Designing a minibinder for anthranilate synthase component 2

The target is anthranilate synthase component 2 from Euryarchaeota.

Target sequence: MILLIDLCFRNGSLGFDEFVRPVARIVHHLGNDAISVHFRSVTDHFLSQAEAVILCGTPLADTAFLAETGAFSWLKKTRLPVLGICAGMEAICTIFGGTIRPCIEIGMTEVTVIGNDPIFQESGSFSAYELHTLACNNLRDLEVLAVSNQCIQVVRHQGKKIYGVMFHPEVRNEWVIERFVTLSGEEGISQ

Starting binder sequence: DDDDDDDDDEFIEEFVLLLISFVRRRIVLDEDPELSDEYLDELFYEAYDKVREDYGIEGVSEKLVEKLRRAFKRIMRFLFRN

Here is the predicted structure of the unmutated complex.
């Protein structure tokens, strides 16, 4: 079971249909069960049932989750594989000691792979759909795996199976979610 | 422009950002659509009522709706023509 976390300002918002449901469709098409929970309602019970977690994005201007970072403190303790999408990457960045700065990318942008990781389909560059006004900066426990001209685009935690992507793979480049799910099923491969 | 432009400008900017967020997948699914006035108006009105309702935005004058629509179309053309 893959746990999808809704980072929108309110449970049951329009953002669920736009940012969570498309991720759920991809997970289901891969043959996995998906359960969604709002970020304020995450418990150890939900986490104990999960094989992996995906933190979903939010609409532009929906940044309430950044004022409630305590709700993401479980990230420091978890052994679960985690993928953060846009807002989810920002939450991961903040929890692991990074900072947030203004940075606007909306529309198709070139992302350049600069690190080696199984999350990537191939080396080089690819076009990605961006929808963000904030970016991650000053990474501590996270390594940079890809960049755009304007900001950090893909990160991986140095010691945990935790990834962040700033673009939206649920819109374009669905292979990111597919590869994350595949990597999460490979228990005991990474430390 | 008058002294309440800052409030209108910030409101318009934030609302347009929300609208863009909720039309994003349709633009991708339509695969490089022509951004005609008719197409952008369709996108605007489909998203406007939903976003206004969900975010509890009320009492928007027809003049302000027109400002929002013009700003939405201008920003969409800027962002998706490159």
């Amino acid at each position: 079971m893959i746990l999808l976390i809704d980072l929108c300002f309110r449970n049951g918002s329009l953002g669920f249909d736009e940012f969570v449901r498309p991720v759920a469709r991809i997970v289901h098409h891969l043959g996995n069960d998906a359960i969604s929970v709002h970020f304020r309602s995450v418990t150890d019970h939900f986490l104990s049932q999960a094989e992996a977690v995906i933190l979903c994005g939010t609409p532009l201007a929906d940044t309430a989750f950044l004022a409630e970072t305590g709700a993401f403190s479980w990230l420091k303790k978890t052994r679960l594989p985690v993928l953060g999408i846009c807002a989810g990457m920002e939450a991961i960045c903040t929890i692991f000691g990074g900072t947030i700065r203004p940075c606007i990318e909306i529309g198709m942008t070139e992302v350049t792979v600069i690190g080696n990781d199984p999350i990537f389909q191939e080396s080089g560059s690819f076009s990605a759909y961006e929808l963000h006004t904030l970016a991650c900066n000053n990474l501590r426990d996270l390594e940079v795996l890809a960049v755009s001209n304007q900001c950090i685009q893909v990160v991986r935690h140095q010691g945990k199976k935790i990834y962040g992507v700033m673009f939206h793979p649920e819109v374009r480049n669905e292979w990111v979610i597919e590869r994350f799910v595949t990597l999460s099923g490979e228990e005991g491969i990474s430390q | 422009d008058d002294d309440d432009d800052d409030d209108d400008d910030e409101f318009i900017e934030e609302f347009v950002l929300l609208l863009i967020s909720f039309v994003r997948r349709r633009i991708v699914l339509d695969e490089d659509p022509e951004l005609s006035d008719e197409y952008l108006d369709e996108l605007f009105y489909e998203a406007y009522d939903k976003v206004r309702e969900d975010y509890g935005i009320e009492g928007v004058s027809e003049k302000l709706v027109e400002k929002l629509r013009r700003a939405f179309k201008r920003i969409m053309r800027f962002l998706f023509r490159n």

All structures and binding outcomes here are computed predictions, and none has been measured in an experiment.

Problem. What happens when the starting binder receives V28->D in helix 1 and V51->Y in helix 2?

Solution. The variant ranks far lower, and the starting design remains the running best. Binder V28 originally rests against target Y129 and V171, while binder V51 only grazes target L14. The variant cannot be placed reliably on the target. A charge in a hydrophobic contact, extra bulk at position 51, or both may be responsible.

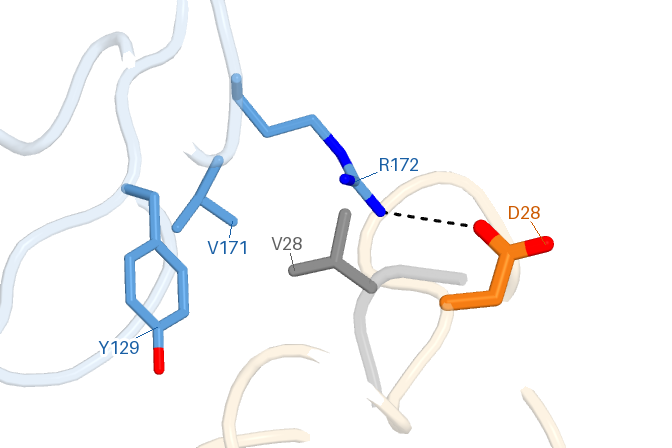
Binder V28->D near target Y129, V171 and R172, with the old side chain gray, the new one orange and target residues blue. These views use one predicted model apiece and draw its polar contacts as dashes; the description keeps to bonds found in a majority of the models.

Problem. How does the binder fare with F22->H in helix 1?

Solution. Predicted binding is reduced. Binder F22 lies against target L14, G15, E18 and P59, but histidine keeps only L14 and P59. Binder R24 also loses its salt bridge to target E18. The smaller, more polar ring probably covers this patch less well.

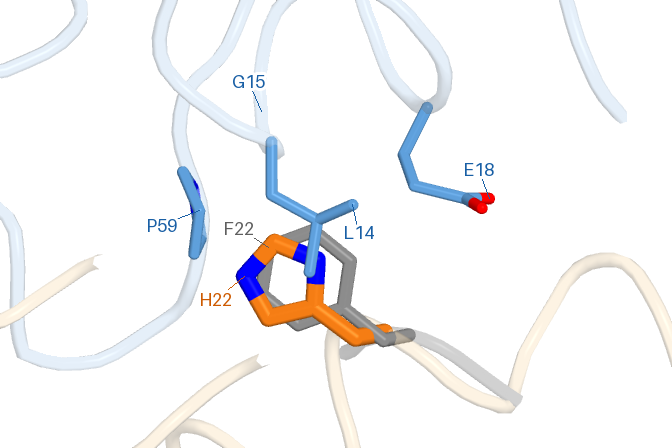
Binder F22->H beside target L14, G15, E18 and P59.

Problem. What does F22->R do at the same binder position?

Solution. It is computed to be strongly unfavorable. Arginine gives up the ring's packing and merely brushes target E18. Binder L17 gains contact with target A61, but binder R24 loses its bonds to target E18 and its packing against F19. A flexible, charged chain seems poorly suited to the nonpolar surfaces of target L14 and P59.

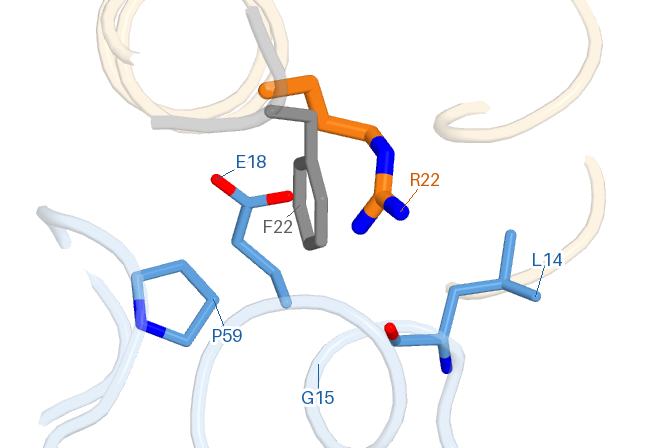
Binder F22->R with target L14, G15, E18 and P59.

Problem. Where does a binder with I20->M and S21->T, both in helix 1, rank?

Solution. It ranks lower than the running best. Methionine turns a glancing contact with target I106 into packing. Threonine keeps serine's contact with target P59 and hydrogen bond to the L60 backbone, and adds target F19 and L131. However, binder R24 loses hydrogen bonds to target H168 and the E18 backbone. The added bulk may shift the helix, though neither replacement is tested alone.

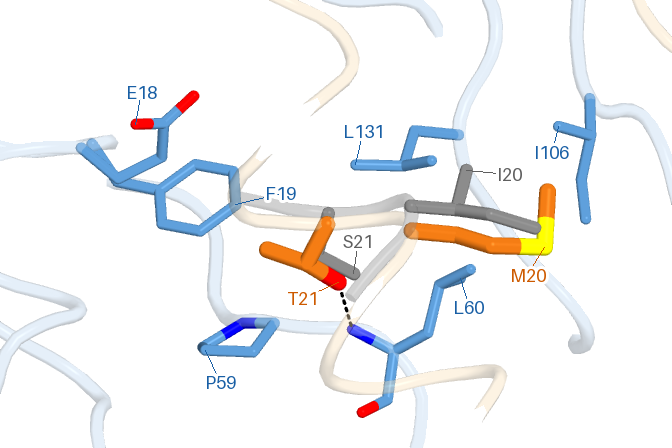
Binder I20->M and S21->T among target E18, F19, P59, L60, I106 and L131.

Problem. What is the effect of V28->W in binder helix 1?

Solution. Predicted binding is essentially unchanged, so valine stays. Tryptophan keeps the contact with target V171 and loses the one with Y129. The site appears to tolerate a large hydrophobic group without rewarding it.

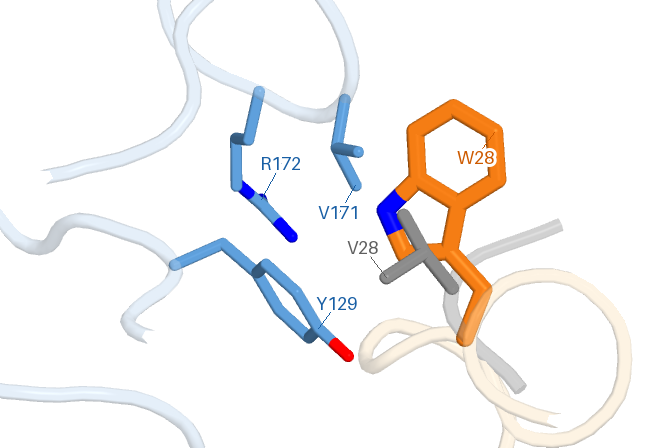
Binder V28->W near target Y129, V171 and R172.

Problem. How do I20->Q and F22->N in helix 1 affect the binder?

Solution. Predicted binding is greatly reduced, and no dependable arrangement of the complex emerges. Polar amides replace binder I20, which lightly touches target I106 and L131, and the well-packed binder F22. Losing the ring is a plausible cause given the earlier variants, but glutamine may contribute.

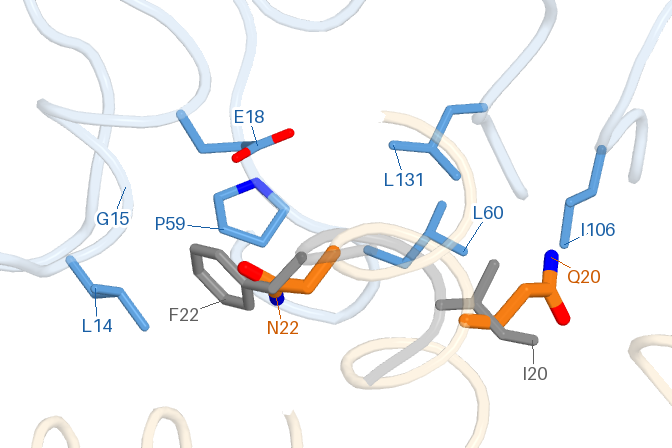
Binder I20->Q and F22->N, laid onto the earlier design's pose, near target L14, G15, E18, P59, I106 and L131.

Problem. What follows from binder replacements D54->L in helix 2 and L79->F in helix 3?

Solution. The pair is computed to be unfavorable. Binder D54 forms a salt bridge and a backbone hydrogen bond with target R10, touches target S13 and L14, and hydrogen bonds to the L14 backbone. Leucine retains only the L14 packing. Binder F79 adds target I104 to the existing I106 contact. Among other shifts, binder R25 loses its salt bridge to target E18, and binder Y55 leaves target F9. The lost polar network probably outweighs the new packing.

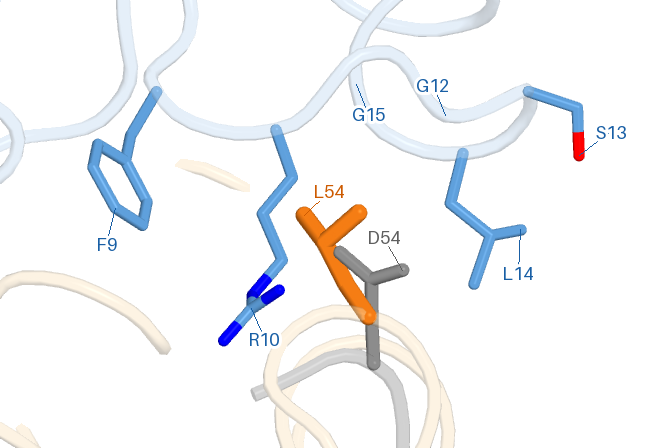
Binder D54->L beside target F9, R10, S13 and L14.

Problem. How does the binder respond to K50->Y and V51->Y in helix 2?

Solution. It ranks far lower, with no reliable placement on the target. Both original residues only skim target L14, so their contacts explain little. V51->Y also appears in the first variant, suggesting that a bulky ring there may disturb the binder, but it is never isolated.

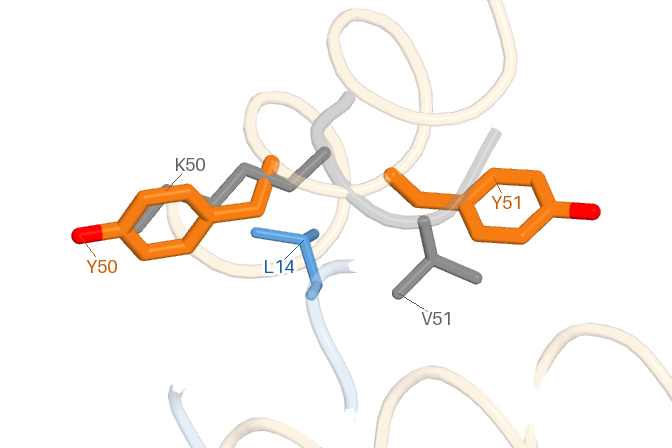
Binder K50->Y and V51->Y near target L14.

Problem. What comes of V65->R and L79->R in binder helix 3?

Solution. Predicted binding is improved, and both replacements enter the running best. Binder position 65 has no persistent target contact before or after, and R79 lies against target I106 as leucine did. Arginine's hydrocarbon stem can supply such packing, but the contacts do not explain the gain.

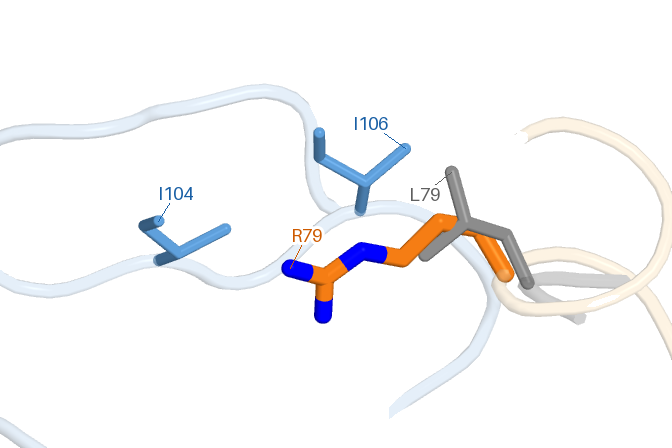
Binder L79->R beside target I104 and I106.

Problem. How does the binder rank with F22->W in helix 1 and F80->Y in helix 3?

Solution. It ranks far lower than the running best. Tryptophan keeps only target L14 from the phenylalanine's patch. Binder Y80 gains a hydrogen bond to target Y129 and still touches I106, but stops packing against G107 and Y129. Tryptophan may be too large for its site, although either replacement could be costly.

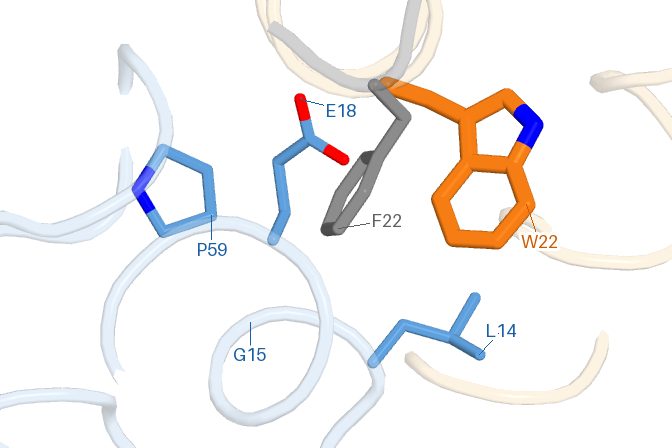
Binder F22->W with target L14, G15, E18 and P59.

Problem. What do D3->E in helix 1 and Y55->R in helix 2 do for the binder?

Solution. The pair is computed to be favorable and is carried forward. Binder R55 keeps tyrosine's contact with target F9 and adds a salt bridge to target D62, while binder position 3 makes no lasting contact either way. The new charge pair is the likelier explanation, and the gain comes even though binder R25 now sits near the like-charged target R25.

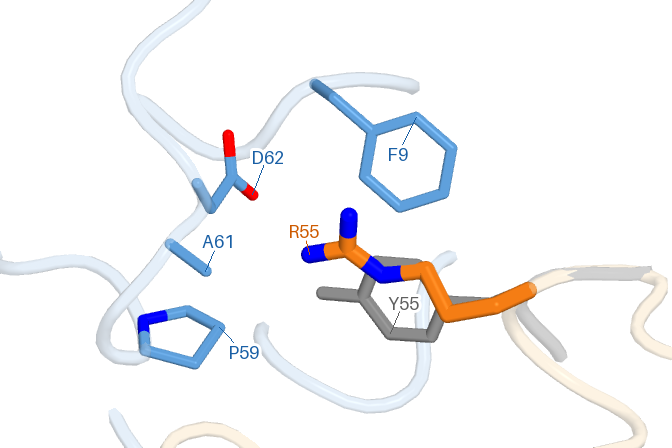
Binder Y55->R near target F9, P59, A61 and D62.

Problem. What is the result of binder replacements R25->M in helix 1 and K50->E in helix 2?

Solution. The variant ranks about level with the running best and is not kept. Methionine removes the positive charge near target R25 and trades packing against target E18 and P22 for V171. Binder position 50 still only grazes target L14. Relief of repulsion and loss of contact may cancel.

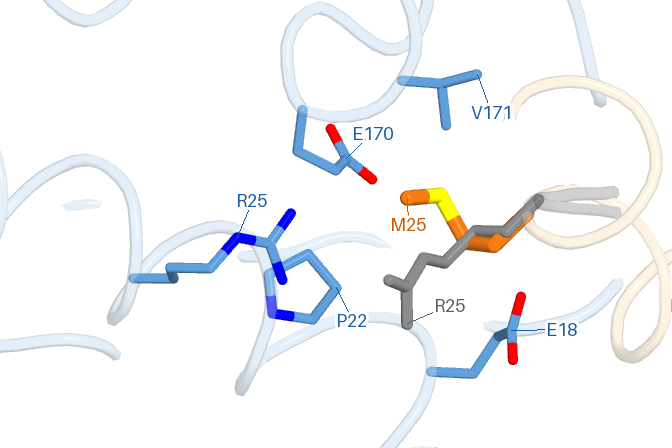
Binder R25->M among target E18, P22, R25, E170 and V171.

Problem. How does the binder fare with E14->D and S21->A in helix 1?

Solution. Predicted binding is sharply reduced. Alanine still touches target P59 but has no hydroxyl to hydrogen bond with the target L60 backbone. Shortening binder E14 removes only a faint contact with target A61, so the missing hydrogen bond is the more probable cause.

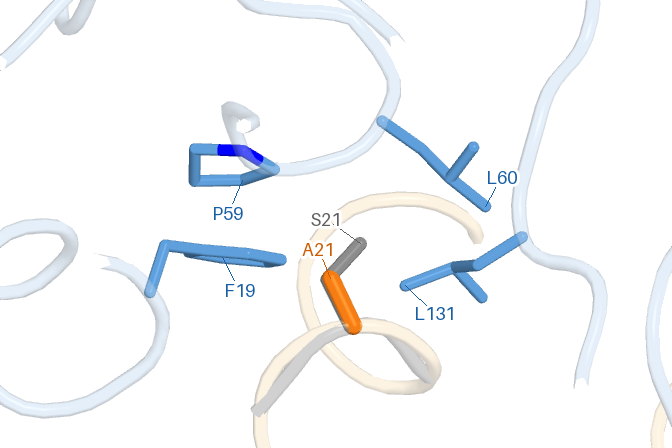
Binder S21->A beside target F19, P59, L60 and L131.

Problem. What happens when the binder combines F22->V with F80->Y?

Solution. The combination is computed to be strongly unfavorable. Valine reaches only target L14, and binder R24 and R25 both lose contacts with target E18. Binder Y80 keeps its packing against target I106, G107 and Y129 and adds a hydrogen bond to Y129. Valine looks too small for the patch, but F80->Y is shared with the F22->W variant and cannot be cleared.

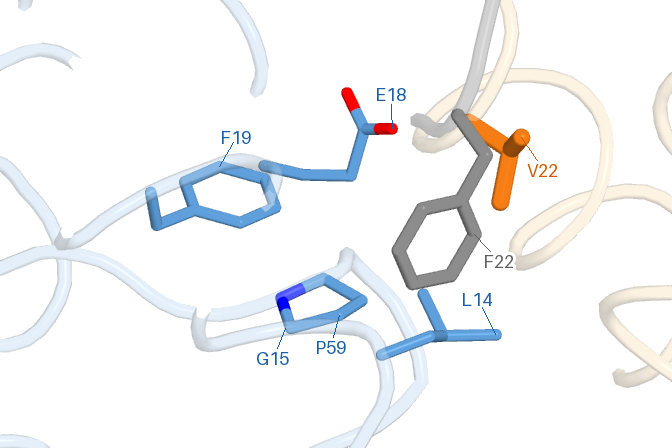
Binder F22->V with target L14, G15, E18, F19 and P59.

Problem. What does R24->A in binder helix 1 do?

Solution. The variant ranks higher and becomes the running best. Binder R24 has salt bridges to target E18 and E170, hydrogen bonds to H168 and the E18 backbone, and packing that includes F19, Y129 and V171. Alanine touches only target Y129.

Nearby contacts rearrange. Binder R25 gains a backbone hydrogen bond to target Y129 and shifts its packing from target E18 to V171. Binder V28 trades target V171 for M108, and binder F80 loses target Y129. Perhaps the small side chain lets the helix settle better, or avoids the cost of stripping water from a charge. A residue with many contacts is not necessarily the best choice.

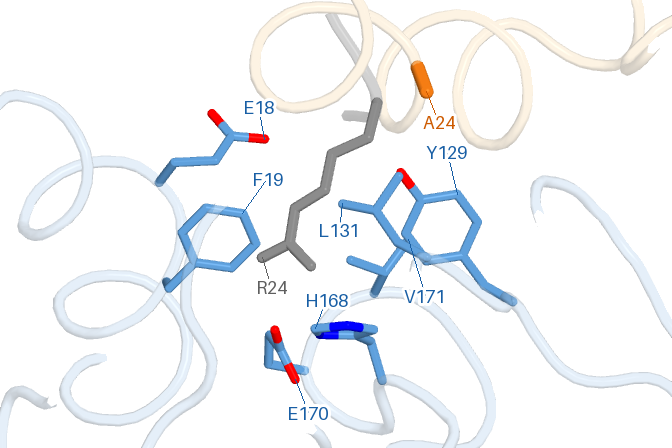
Binder R24->A among target E18, F19, Y129, H168, E170 and V171.

Problem. How do E14->D and L29->D in helix 1 affect the binder?

Solution. Predicted binding is about the same, and neither is kept. Binder D14 now rests against target A61, and binder D29 exchanges leucine's light touch on target V171 for a salt bridge with target R172. Competition from water may limit that bridge's value. Tolerance of E14->D here also points toward S21->A as the cause of the earlier drop.

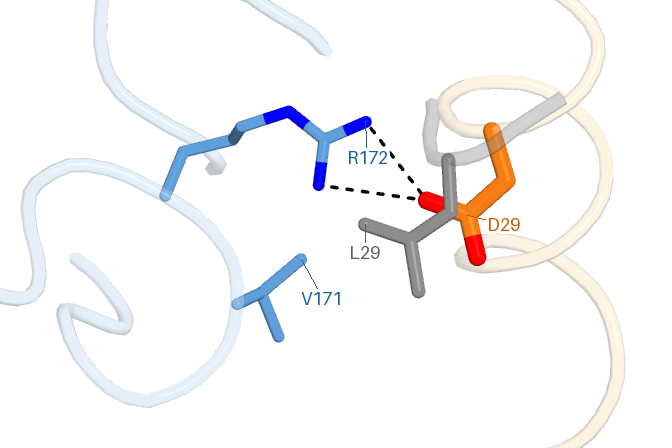
Binder L29->D near target V171 and R172.

Problem. Where does a binder with S21->W in helix 1 and R55->V in helix 2 rank?

Solution. It ranks far lower. Tryptophan spreads over target L14, E18, F19, P59, L60 and L131, but the hydrogen bond to the L60 backbone disappears. Binder F22 loses target G15, E18 and P59, apparently crowded out. Binder V55 gives up both target F9 and the D62 salt bridge. Either replacement could account for the drop.

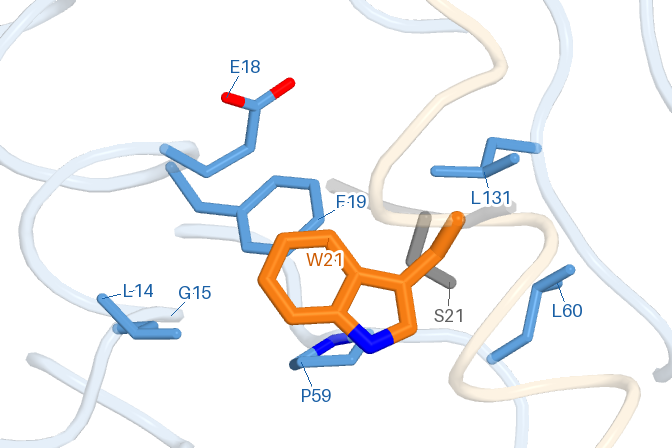
Binder S21->W among target L14, E18, F19, P59, L60 and L131.

Problem. What is the effect of F22->Y on the binder?

Solution. Predicted binding is essentially unchanged, so phenylalanine stays. Tyrosine preserves the packing against target L14, G15, E18 and P59 and adds a hydrogen bond to the G15 backbone, while binder L18 gains target P59. The shared ring seems to matter more than the hydroxyl.

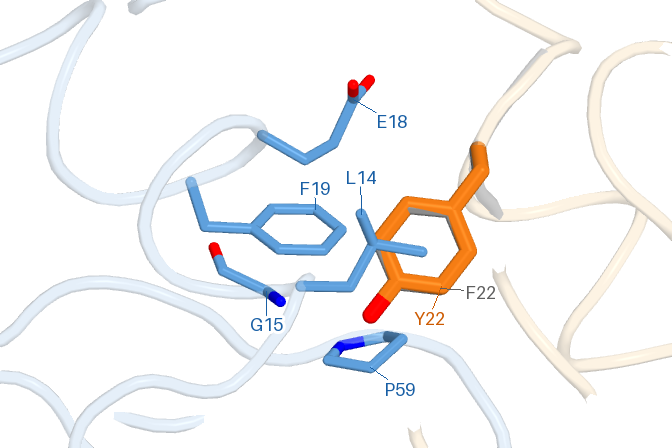
Binder F22->Y with target L14, G15, E18, F19 and P59.

The best design overall carries D3->E, R24->A, Y55->R, V65->R and L79->R. It ranks far higher than the start, and its interface is predicted with confidence.

Final binder sequence: DDEDDDDDDEFIEEFVLLLISFVARRIVLDEDPELSDEYLDELFYEAYDKVREDRGIEGVSEKLREKLRRAFKRIMRFRFRN

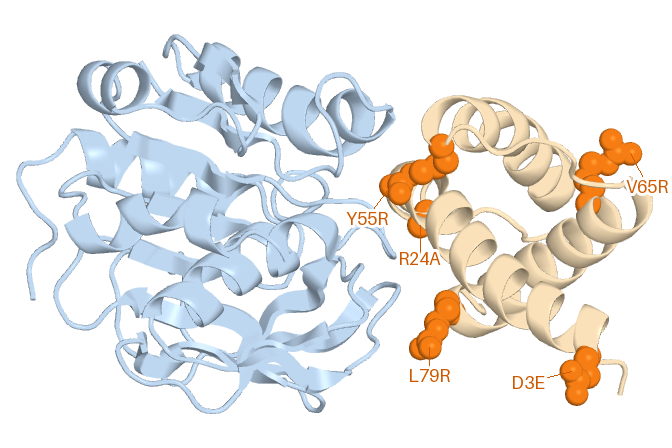
The whole final complex, with the target pale blue, the binder pale orange and side chains that differ from the start as orange spheres.

Against this target, the predictions favor phenylalanine or tyrosine at binder position 22, covering target L14, G15, E18 and P59, and a small serine at 21, bonded to the target L60 backbone. They prefer alanine to arginine at binder position 24, beside target Y129, and accept hydrophobic valine or tryptophan at 28. Binder L17 and L18 extend the helix 1 contact to target L60 and A61, while binder R25 pairs with target E18.

In helix 2, the predictions favor complementary charges, with binder D54 facing target R10 and binder R55 facing target D62. In helix 3, binder R79 and F80 lie against target I106. The evidence for these positions, as for position 21, comes from paired replacements and is less certain.

The predictions argue against histidine or arginine at binder position 22. More tentatively, they disfavor asparagine, valine or tryptophan there, along with enlarging S21 or removing its hydroxyl, aspartate at 28, leucine at 54, valine at 55, and tyrosine at 51 or 80. Added contacts alone do not reliably improve predicted binding.